Side-chain changes in a minibinder for ribonuclease VapC

The target is ribonuclease VapC from an Actinomycetes bacterium.

Target sequence: MIVYLDTSALVKALIEEEGSEVAAVLWSEADGIYSSRLAYPEARAALAASLRGNRSNIQQHREARTELERRWMQLSIVEVSPEVAGAAGEVAEEYGLGGYDAVHLASAFASGGGDITLVTWDRDLAQAGSRAGLGVAPALHL

Starting binder sequence: SRFERAVILRAAFVPVPNAEEVRRMIDEVRGYPAEDQADFAEAIFDHKSELALLAGRDSPDQLSNLPPNFPDPLVALRRRLGRIRRRRAR

This is the structural model for those sequences.
Amino acid sequence: MIVYLDTSALVKALIEEEGSEVAAVLWSEADGIYSSRLAYPEARAALAASLRGNRSNIQQHREARTELERRWMQLSIVEVSPEVAGAAGEVAEEYGLGGYDAVHLASAFASGGGDITLVTWDRDLAQAGSRAGLGVAPALHL
Amino acid sequence: SRFERAVILRAAFVPVPNAEEVRRMIDEVRGYPAEDQADFAEAIFDHKSELALLAGRDSPDQLSNLPPNFPDPLVALRRRLGRIRRRRAR
Repeated sequence: MIVYLDTSALVKALIEEEGSEVAAVLWSEADGIYSSRLAYPEARAALAASLRGNRSNIQQHREARTELERRWMQLSIVEVSPEVAGAAGEVAEEYGLGGYDAVHLASAFASGGGDITLVTWDRDLAQAGSRAGLGVAPALHL
Repeated sequence: SRFERAVILRAAFVPVPNAEEVRRMIDEVRGYPAEDQADFAEAIFDHKSELALLAGRDSPDQLSNLPPNFPDPLVALRRRLGRIRRRRAR
């Protein structure tokens, strides 16, 4: 099983929240784990927003930052190349996706063709991935 | 435990039309000895890729995107449970 994590899925591996146990099982059972270069700044922004919103304190933030760096080294990273960006524009138009979701969907296709499982908690991305022929997890939020 | 991880994996991947059958199989196996639970958990993990391909597919358009000759993971799970049942009946 080869998985592609969007930022929502990556963040669930960094902090304890609803769905983190599902993300942990998917991470441990995958034979390969992909994400986009874009996921790094998105994850950093999500961690910073949690600190600003007092959902974490400075020590928890520091721990989550450290966990991000550790997890990041385990990922196979899809660059946002001209080819990926072009494909993202096409899927954004076809599926009505925002730019970040479109980059994730295009990057999932670049990761392993039709055998990739898209892991996301974002409803729009999950629906687009399923319509585009990807495996999608978790299924229950669709 | 590995059985509990298999329960989480099933919840992540099994699509709505077939979720009740797999849930009933898991509920039955919960009542079995730990070695039978582990045996059934291996069947779930052996078919994780097929389960992932089914996940999120709940319409004819989405199901039509499955590969030709798609190996149905439910057939494999039913066969494994049948072997466990026969072993217990001895």

All structures and binding outcomes described here are computed, and none has been measured.

1. With leucine in place of both Arg57 and Gln62 of the binder, predicted affinity falls relative to the starting sequence, which remains the working design. A charged loop residue and a polar helical one become hydrophobic, but neither sequence has a reliable placement on the target, so contacts cannot explain the difference.

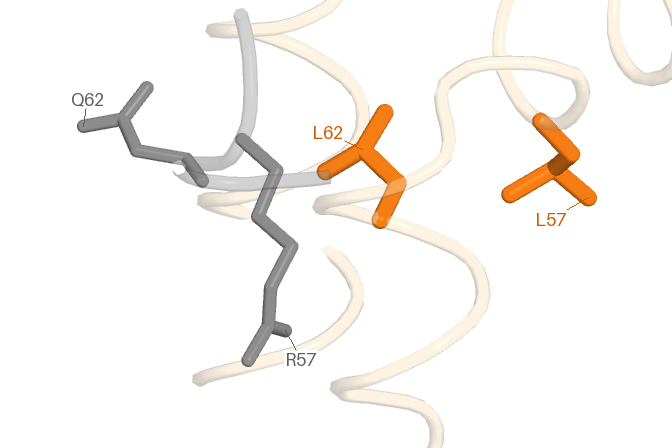
Leucine in place of binder Arg57 and Gln62, with no target residue near enough to draw; in the close-ups, old side chains are gray, new ones orange and target residues blue. Throughout, dashed lines are the polar contacts of just the one model drawn; only those that persist from model to model count as bonds in the text.

2. If the binder takes proline in place of Val14, phenylalanine in place of Ala55 and arginine in place of Gln62, the working design is expected to remain the better binder. Proline restricts a loop and phenylalanine adds bulk, but without a dependable complex neither can be blamed.

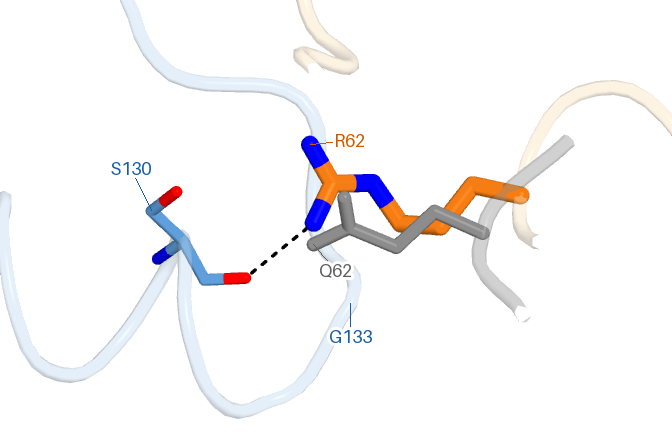
Arginine in place of binder Gln62, beside target Ser130 and Gly133.

3. Following the introduction of isoleucine in place of binder Ala12 and glutamine in place of Arg57, the complex shows impaired predicted binding. The binding arrangement is still uncertain, leaving the cost of a larger helical side chain or a lost charge unresolved.

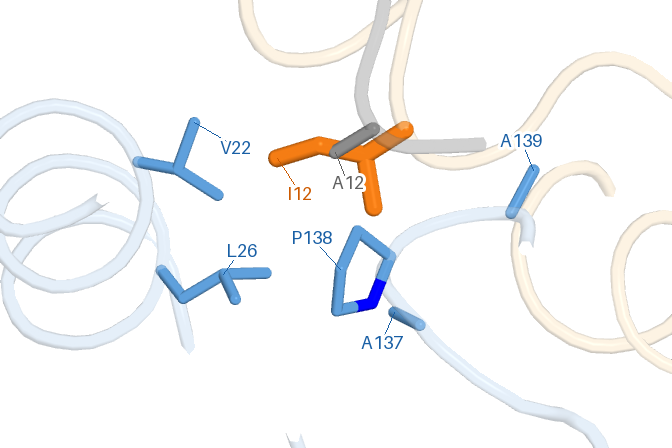
Isoleucine in place of binder Ala12, with target Val22, Leu26, Ala137, Pro138 and Ala139.

4. Under a candidate with methionine in place of Leu9 and glutamate in place of Phe13, interaction with the target is predicted to be disfavoured. The binder's first helix trades an aromatic ring for a charge, though again there are no trustworthy contacts to interpret.

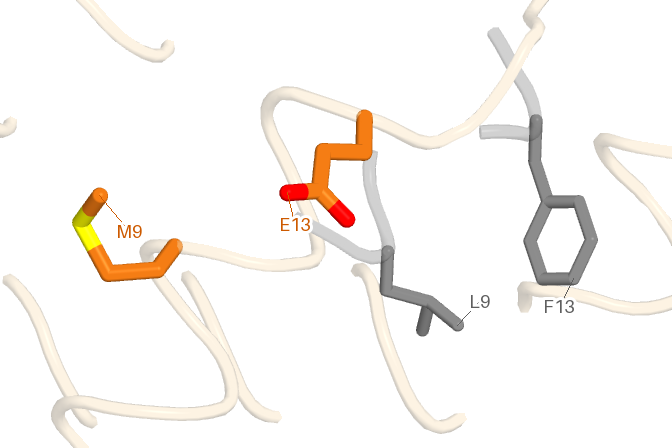
Methionine in place of binder Leu9 and glutamate in place of Phe13, with no target residue within drawing range.

5. For the candidate with isoleucine in place of Val14, asparagine in place of Ser49 and serine in place of Ala76, predicted affinity rises sharply. A well-defined complex now appears. Asn49, in the binder's third helix, hydrogen-bonds to the backbone of target Met1, perhaps because its amide reaches farther than a serine hydroxyl. Binder Ile14 only grazes target Ala139, and Ser76 has no persistent contact. Their separate contributions are unknown, and all three changes enter the working design.

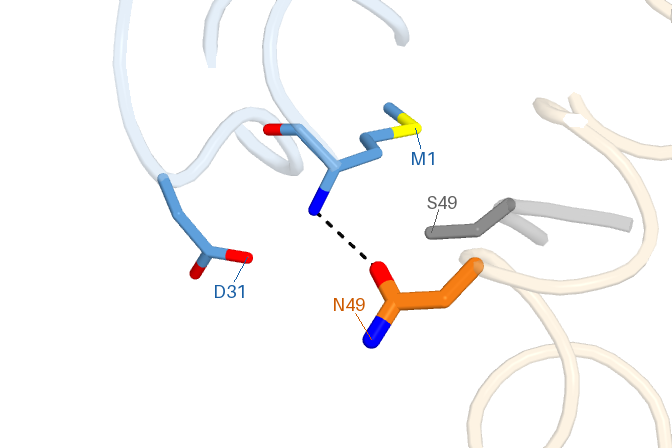
Asparagine in place of binder Ser49, near target Met1 and Asp31.

6. If alanine goes in place of Ile14, lysine in place of Pro17 and aspartate in place of Arg57, the working design is expected to be much the better binder. The complex loses its definition. Binder Arg57 had hydrogen-bonded to the backbone of target Gly133 and Leu134, a role that a short acid, unable to donate to carbonyl oxygens, would probably fill poorly. Trimming binder Ile14 or replacing Pro17, which had no stable target contact, may also matter.

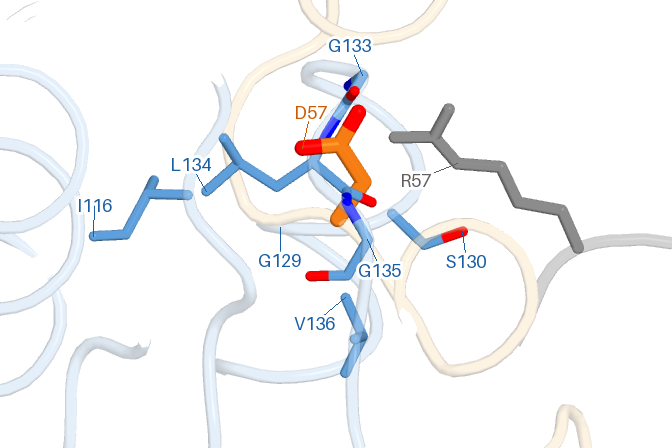
Aspartate in place of binder Arg57, overlaid on the earlier complex near target Ser130, Gly133, Leu134 and Val136.

7. With valine in place of Ile14 and leucine in place of Tyr32, the complex shows severely impaired predicted binding, and its arrangement becomes uncertain. The old contacts explain little, since binder Ile14 merely brushed target Ala139 and Tyr32 had no lasting partner on the target. An effect on the binder's own loops is possible.

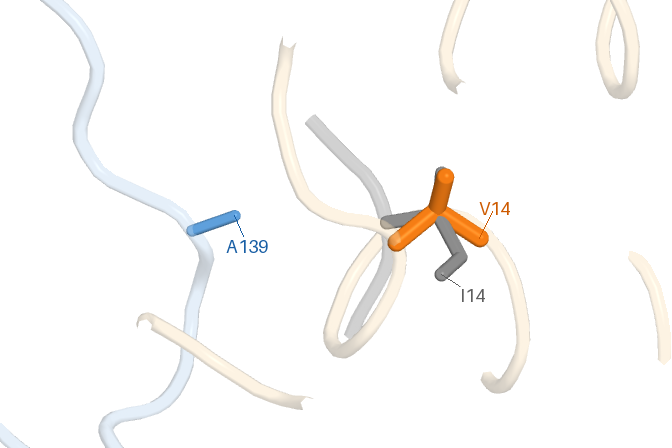
Valine in place of binder Ile14, beside target Ala139.

8. Under a candidate with leucine in place of Arg10 and glutamate in place of Val16, interaction is predicted to be strongly favoured. Binder position 10 has no steady target contact before or after. Position 16, in the second helix, also had none, but Glu16 now lies against target His141 and hydrogen-bonds to it through its own main chain. Binder Ala11 and Ile14 gain packing against target Leu142, and Ala12 against Pro138, while binder Pro15 and Ala55 lose theirs against target Ala139 and Gly135. The pair seems to seat the binder better along the target's C-terminal tail, and both changes are carried forward.

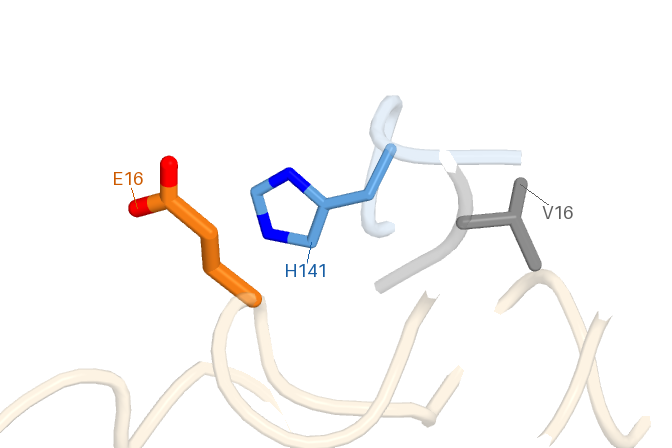
Glutamate in place of binder Val16, next to target His141.

9. For the candidate with methionine in place of both Ile8 and Arg57, and serine in place of Ala52, predicted affinity falls steeply. Binder Ile8 rested on Glu21, Val22 and Val25 of a target helix, and the unbranched methionine loses Val22. Ser52 preserves the alanine's contacts with target Met1 and Thr117. Met57, lacking a side-chain donor, gives up the hydrogen bond to target Gly133, and binder Gly56 loses its backbone bond to target Val136. New contacts from binder Ala55 to target Gly135 and from Gln62 to Ser130 apparently do not compensate.

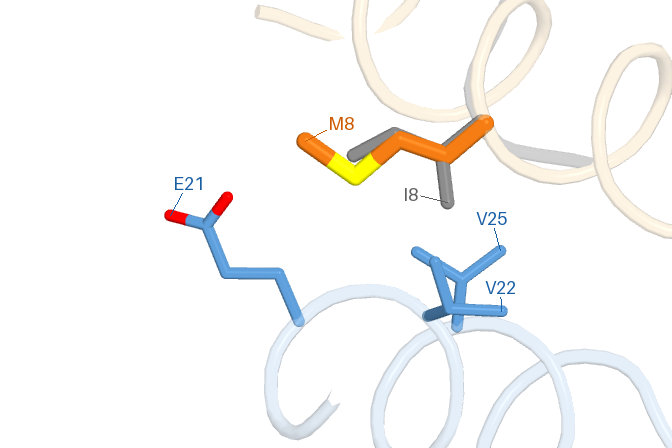
Methionine in place of binder Ile8, against target Glu21, Val22 and Val25.

10. If the binder takes proline in place of Ile8 and valine in place of Ile14, the working design is expected to remain far ahead. Pro8 keeps target Glu21 and Val22 but loses Val25, and neighbouring Leu9 loses target Glu29, as might follow if proline distorts the first helix. The shorter Val14 no longer packs against target Leu142 and only skims Ala139 and Leu140.

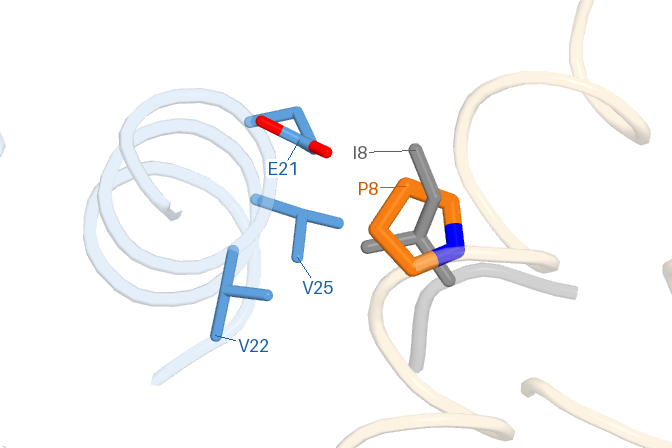
Proline in place of binder Ile8, with target Glu21, Val22 and Val25.

11. Following the introduction of glutamine in place of Glu16 and tryptophan in place of both Arg23 and Ile26, the complex shows greatly impaired predicted binding. Binder Gln16 keeps only a faint contact with target His141. Arg23 had bonded to that histidine's backbone and packed against target Leu142, whereas Trp23 just brushes the leucine and Trp26 loses the isoleucine's slight contact with it. Binder Leu9, Ala12 and Ala19 also lose packing, suggesting that the altered second helix unsettles the wider interface.

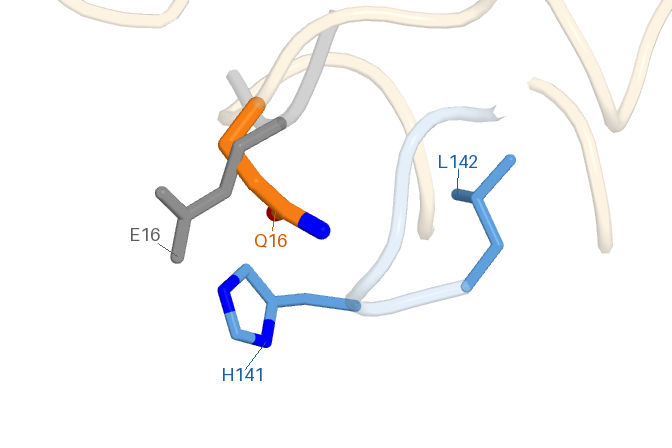
Glutamine in place of binder Glu16, near target His141 and Leu142.

12. Under a candidate with lysine in place of Ala12, glutamine in place of Phe13 and aspartate in place of Asn65, interaction is predicted to be strongly disfavoured, and no reliable complex remains. Binder Ala12 had sat against target Pro138, sharing a backbone hydrogen bond with Ala139, while Phe13 packed among target Met1, Leu26 and Ala137. Long polar side chains probably suit this nonpolar patch poorly. Binder Asn65 had only grazed target Gly133.

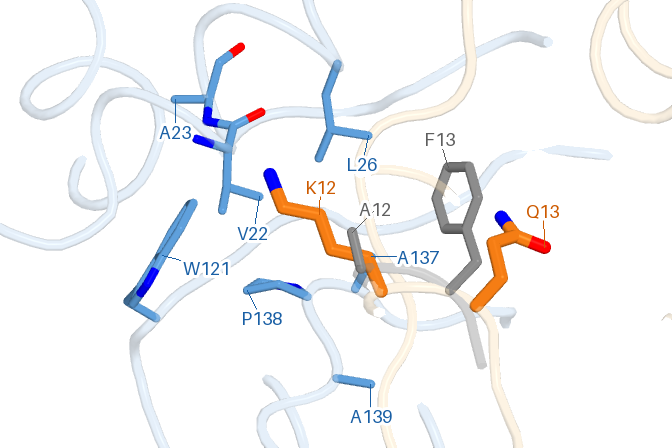
Lysine in place of binder Ala12 and glutamine in place of Phe13, overlaid on the earlier complex near target Val22, Leu26, Trp121 and Ala137 to Ala139.

13. For the candidate with aspartate in place of Ala12, valine in place of Phe13 and tyrosine in place of Glu16, predicted affinity drops sharply. The placement again becomes uncertain. Aspartate would bring a charge against target Pro138, and valine, though hydrophobic, may be too small to fill the ring's space. The simultaneous change beside target His141 prevents a firm attribution.

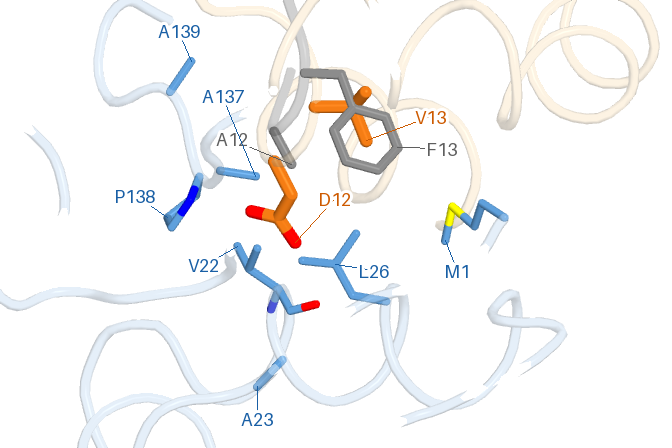
Aspartate in place of binder Ala12 and valine in place of Phe13, overlaid on the earlier complex near target Met1, Val22, Leu26 and Ala137 to Ala139.

14. If glutamate goes in place of Ala19 and leucine in place of Ile26, the working design is expected to be roughly matched as a binder. Binder Glu19 hydrogen-bonds to target His141 where alanine simply packed. Leu26 loses a marginal contact with target Leu142, and binder Ala11 and Ile14 stop packing there too. Gain and loss may cancel, and neither change is kept.

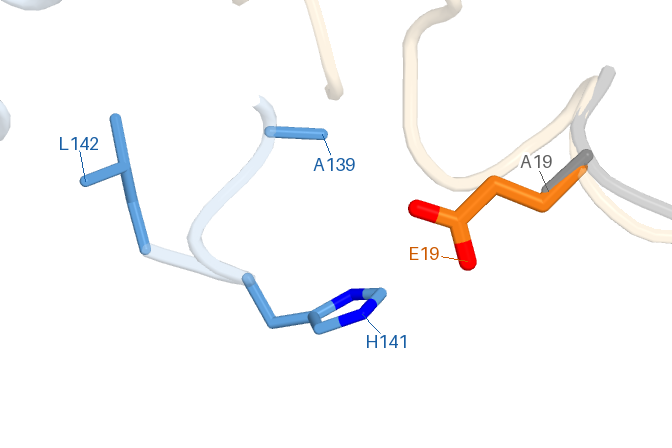
Glutamate in place of binder Ala19, with target Ala139, His141 and Leu142.

15. With valine in place of both Leu9 and Ala52, and alanine in place of Asp58, predicted binding is severely impaired and the complex is no longer well defined. Binder Leu9 had reached target Val25 and Glu29, and Ala52 lay against Met1, with its backbone bonded to Thr117. Valine may be too short for the first site and too bulky for the second, and it favours helices less than either original. Binder Asp58 had little contact beyond brushing target His141.

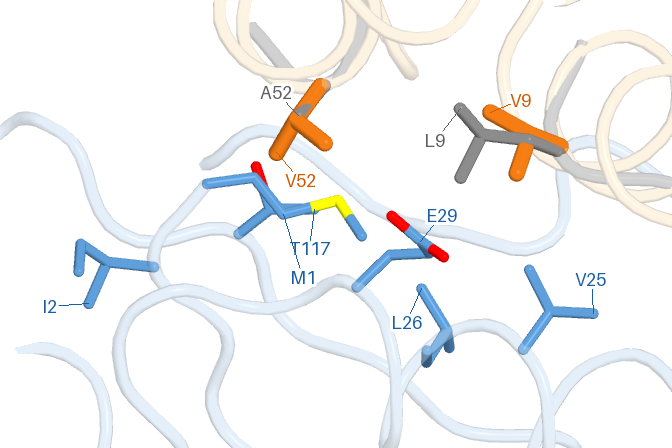
Valine in place of binder Leu9 and Ala52, among target Met1, Ile2, Val25, Leu26, Glu29 and Thr117.

16. Under a candidate with alanine in place of both Glu16 and Arg23, and valine in place of Arg57, interaction is predicted to be heavily disfavoured. The hydrogen bonds from these binder positions to target His141 and Gly133 disappear, leaving only a glancing contact from Ala16 to the histidine. Binder Ala11 and Ile14 also lose target Leu142, and Ala52 its bond to Thr117. Short nonpolar side chains seem unable to hold these target loops.

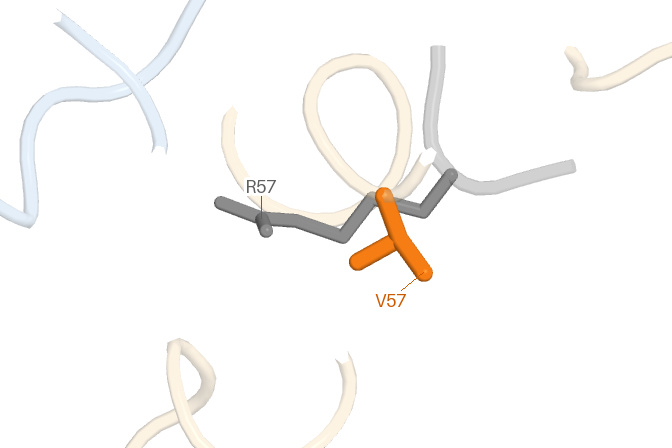
Valine in place of binder Arg57, with no target residue close enough to draw.

The best design overall is candidate 8, predicted to bind far better than the starting sequence, with a confidently modelled interface. It carries Leu10, Ile14, Glu16, Asn49 and Ser76.

Final binder sequence: SRFERAVILLAAFIPEPNAEEVRRMIDEVRGYPAEDQADFAEAIFDHKNELALLAGRDSPDQLSNLPPNFPDPLVSLRRRLGRIRRRRAR

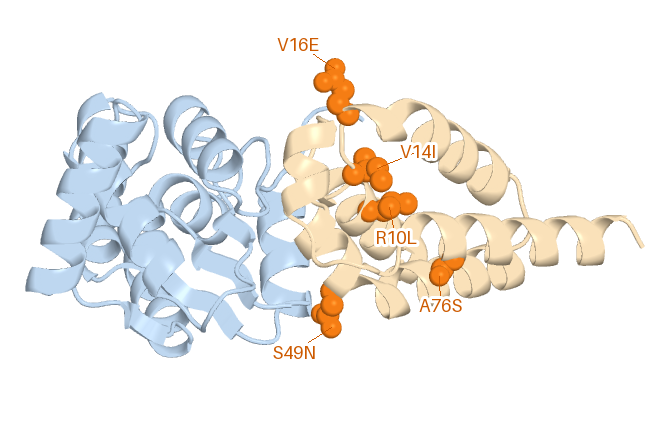
The final complex, with the target pale blue, the binder pale orange and side chains that differ from the start as orange spheres.

Because changes always came in groups, individual preferences are inferences. On the binder's first helix, the predictions favor branched Ile8 and Leu9 against the target helix around Val25, a small Ala12 against Pro138, and aromatic Phe13 among Met1, Leu26 and Ala137. Target Glu29 forms salt bridges with binder Arg5 and Lys48, although neither was varied.

Along the target's tail, the predictions favor hydrophobic Ile14 against Leu142, Glu16 against His141, and a long donor, Arg23, reaching the histidine's backbone. Binder position 19 appears to accept alanine or glutamate. Elsewhere they favor the Asn49 amide and compact Ala52 at target Met1, and Arg57 at the backbone of target Gly133, beside a binder loop whose Ala55 and Gly56 pair with target Val136. The changes to avoid, on this computed evidence, are proline in the first helix, charged or polar side chains at binder positions 12 and 13, smaller ones at 9, 13 and 14, and loss of the arginines that bond to the target's backbone.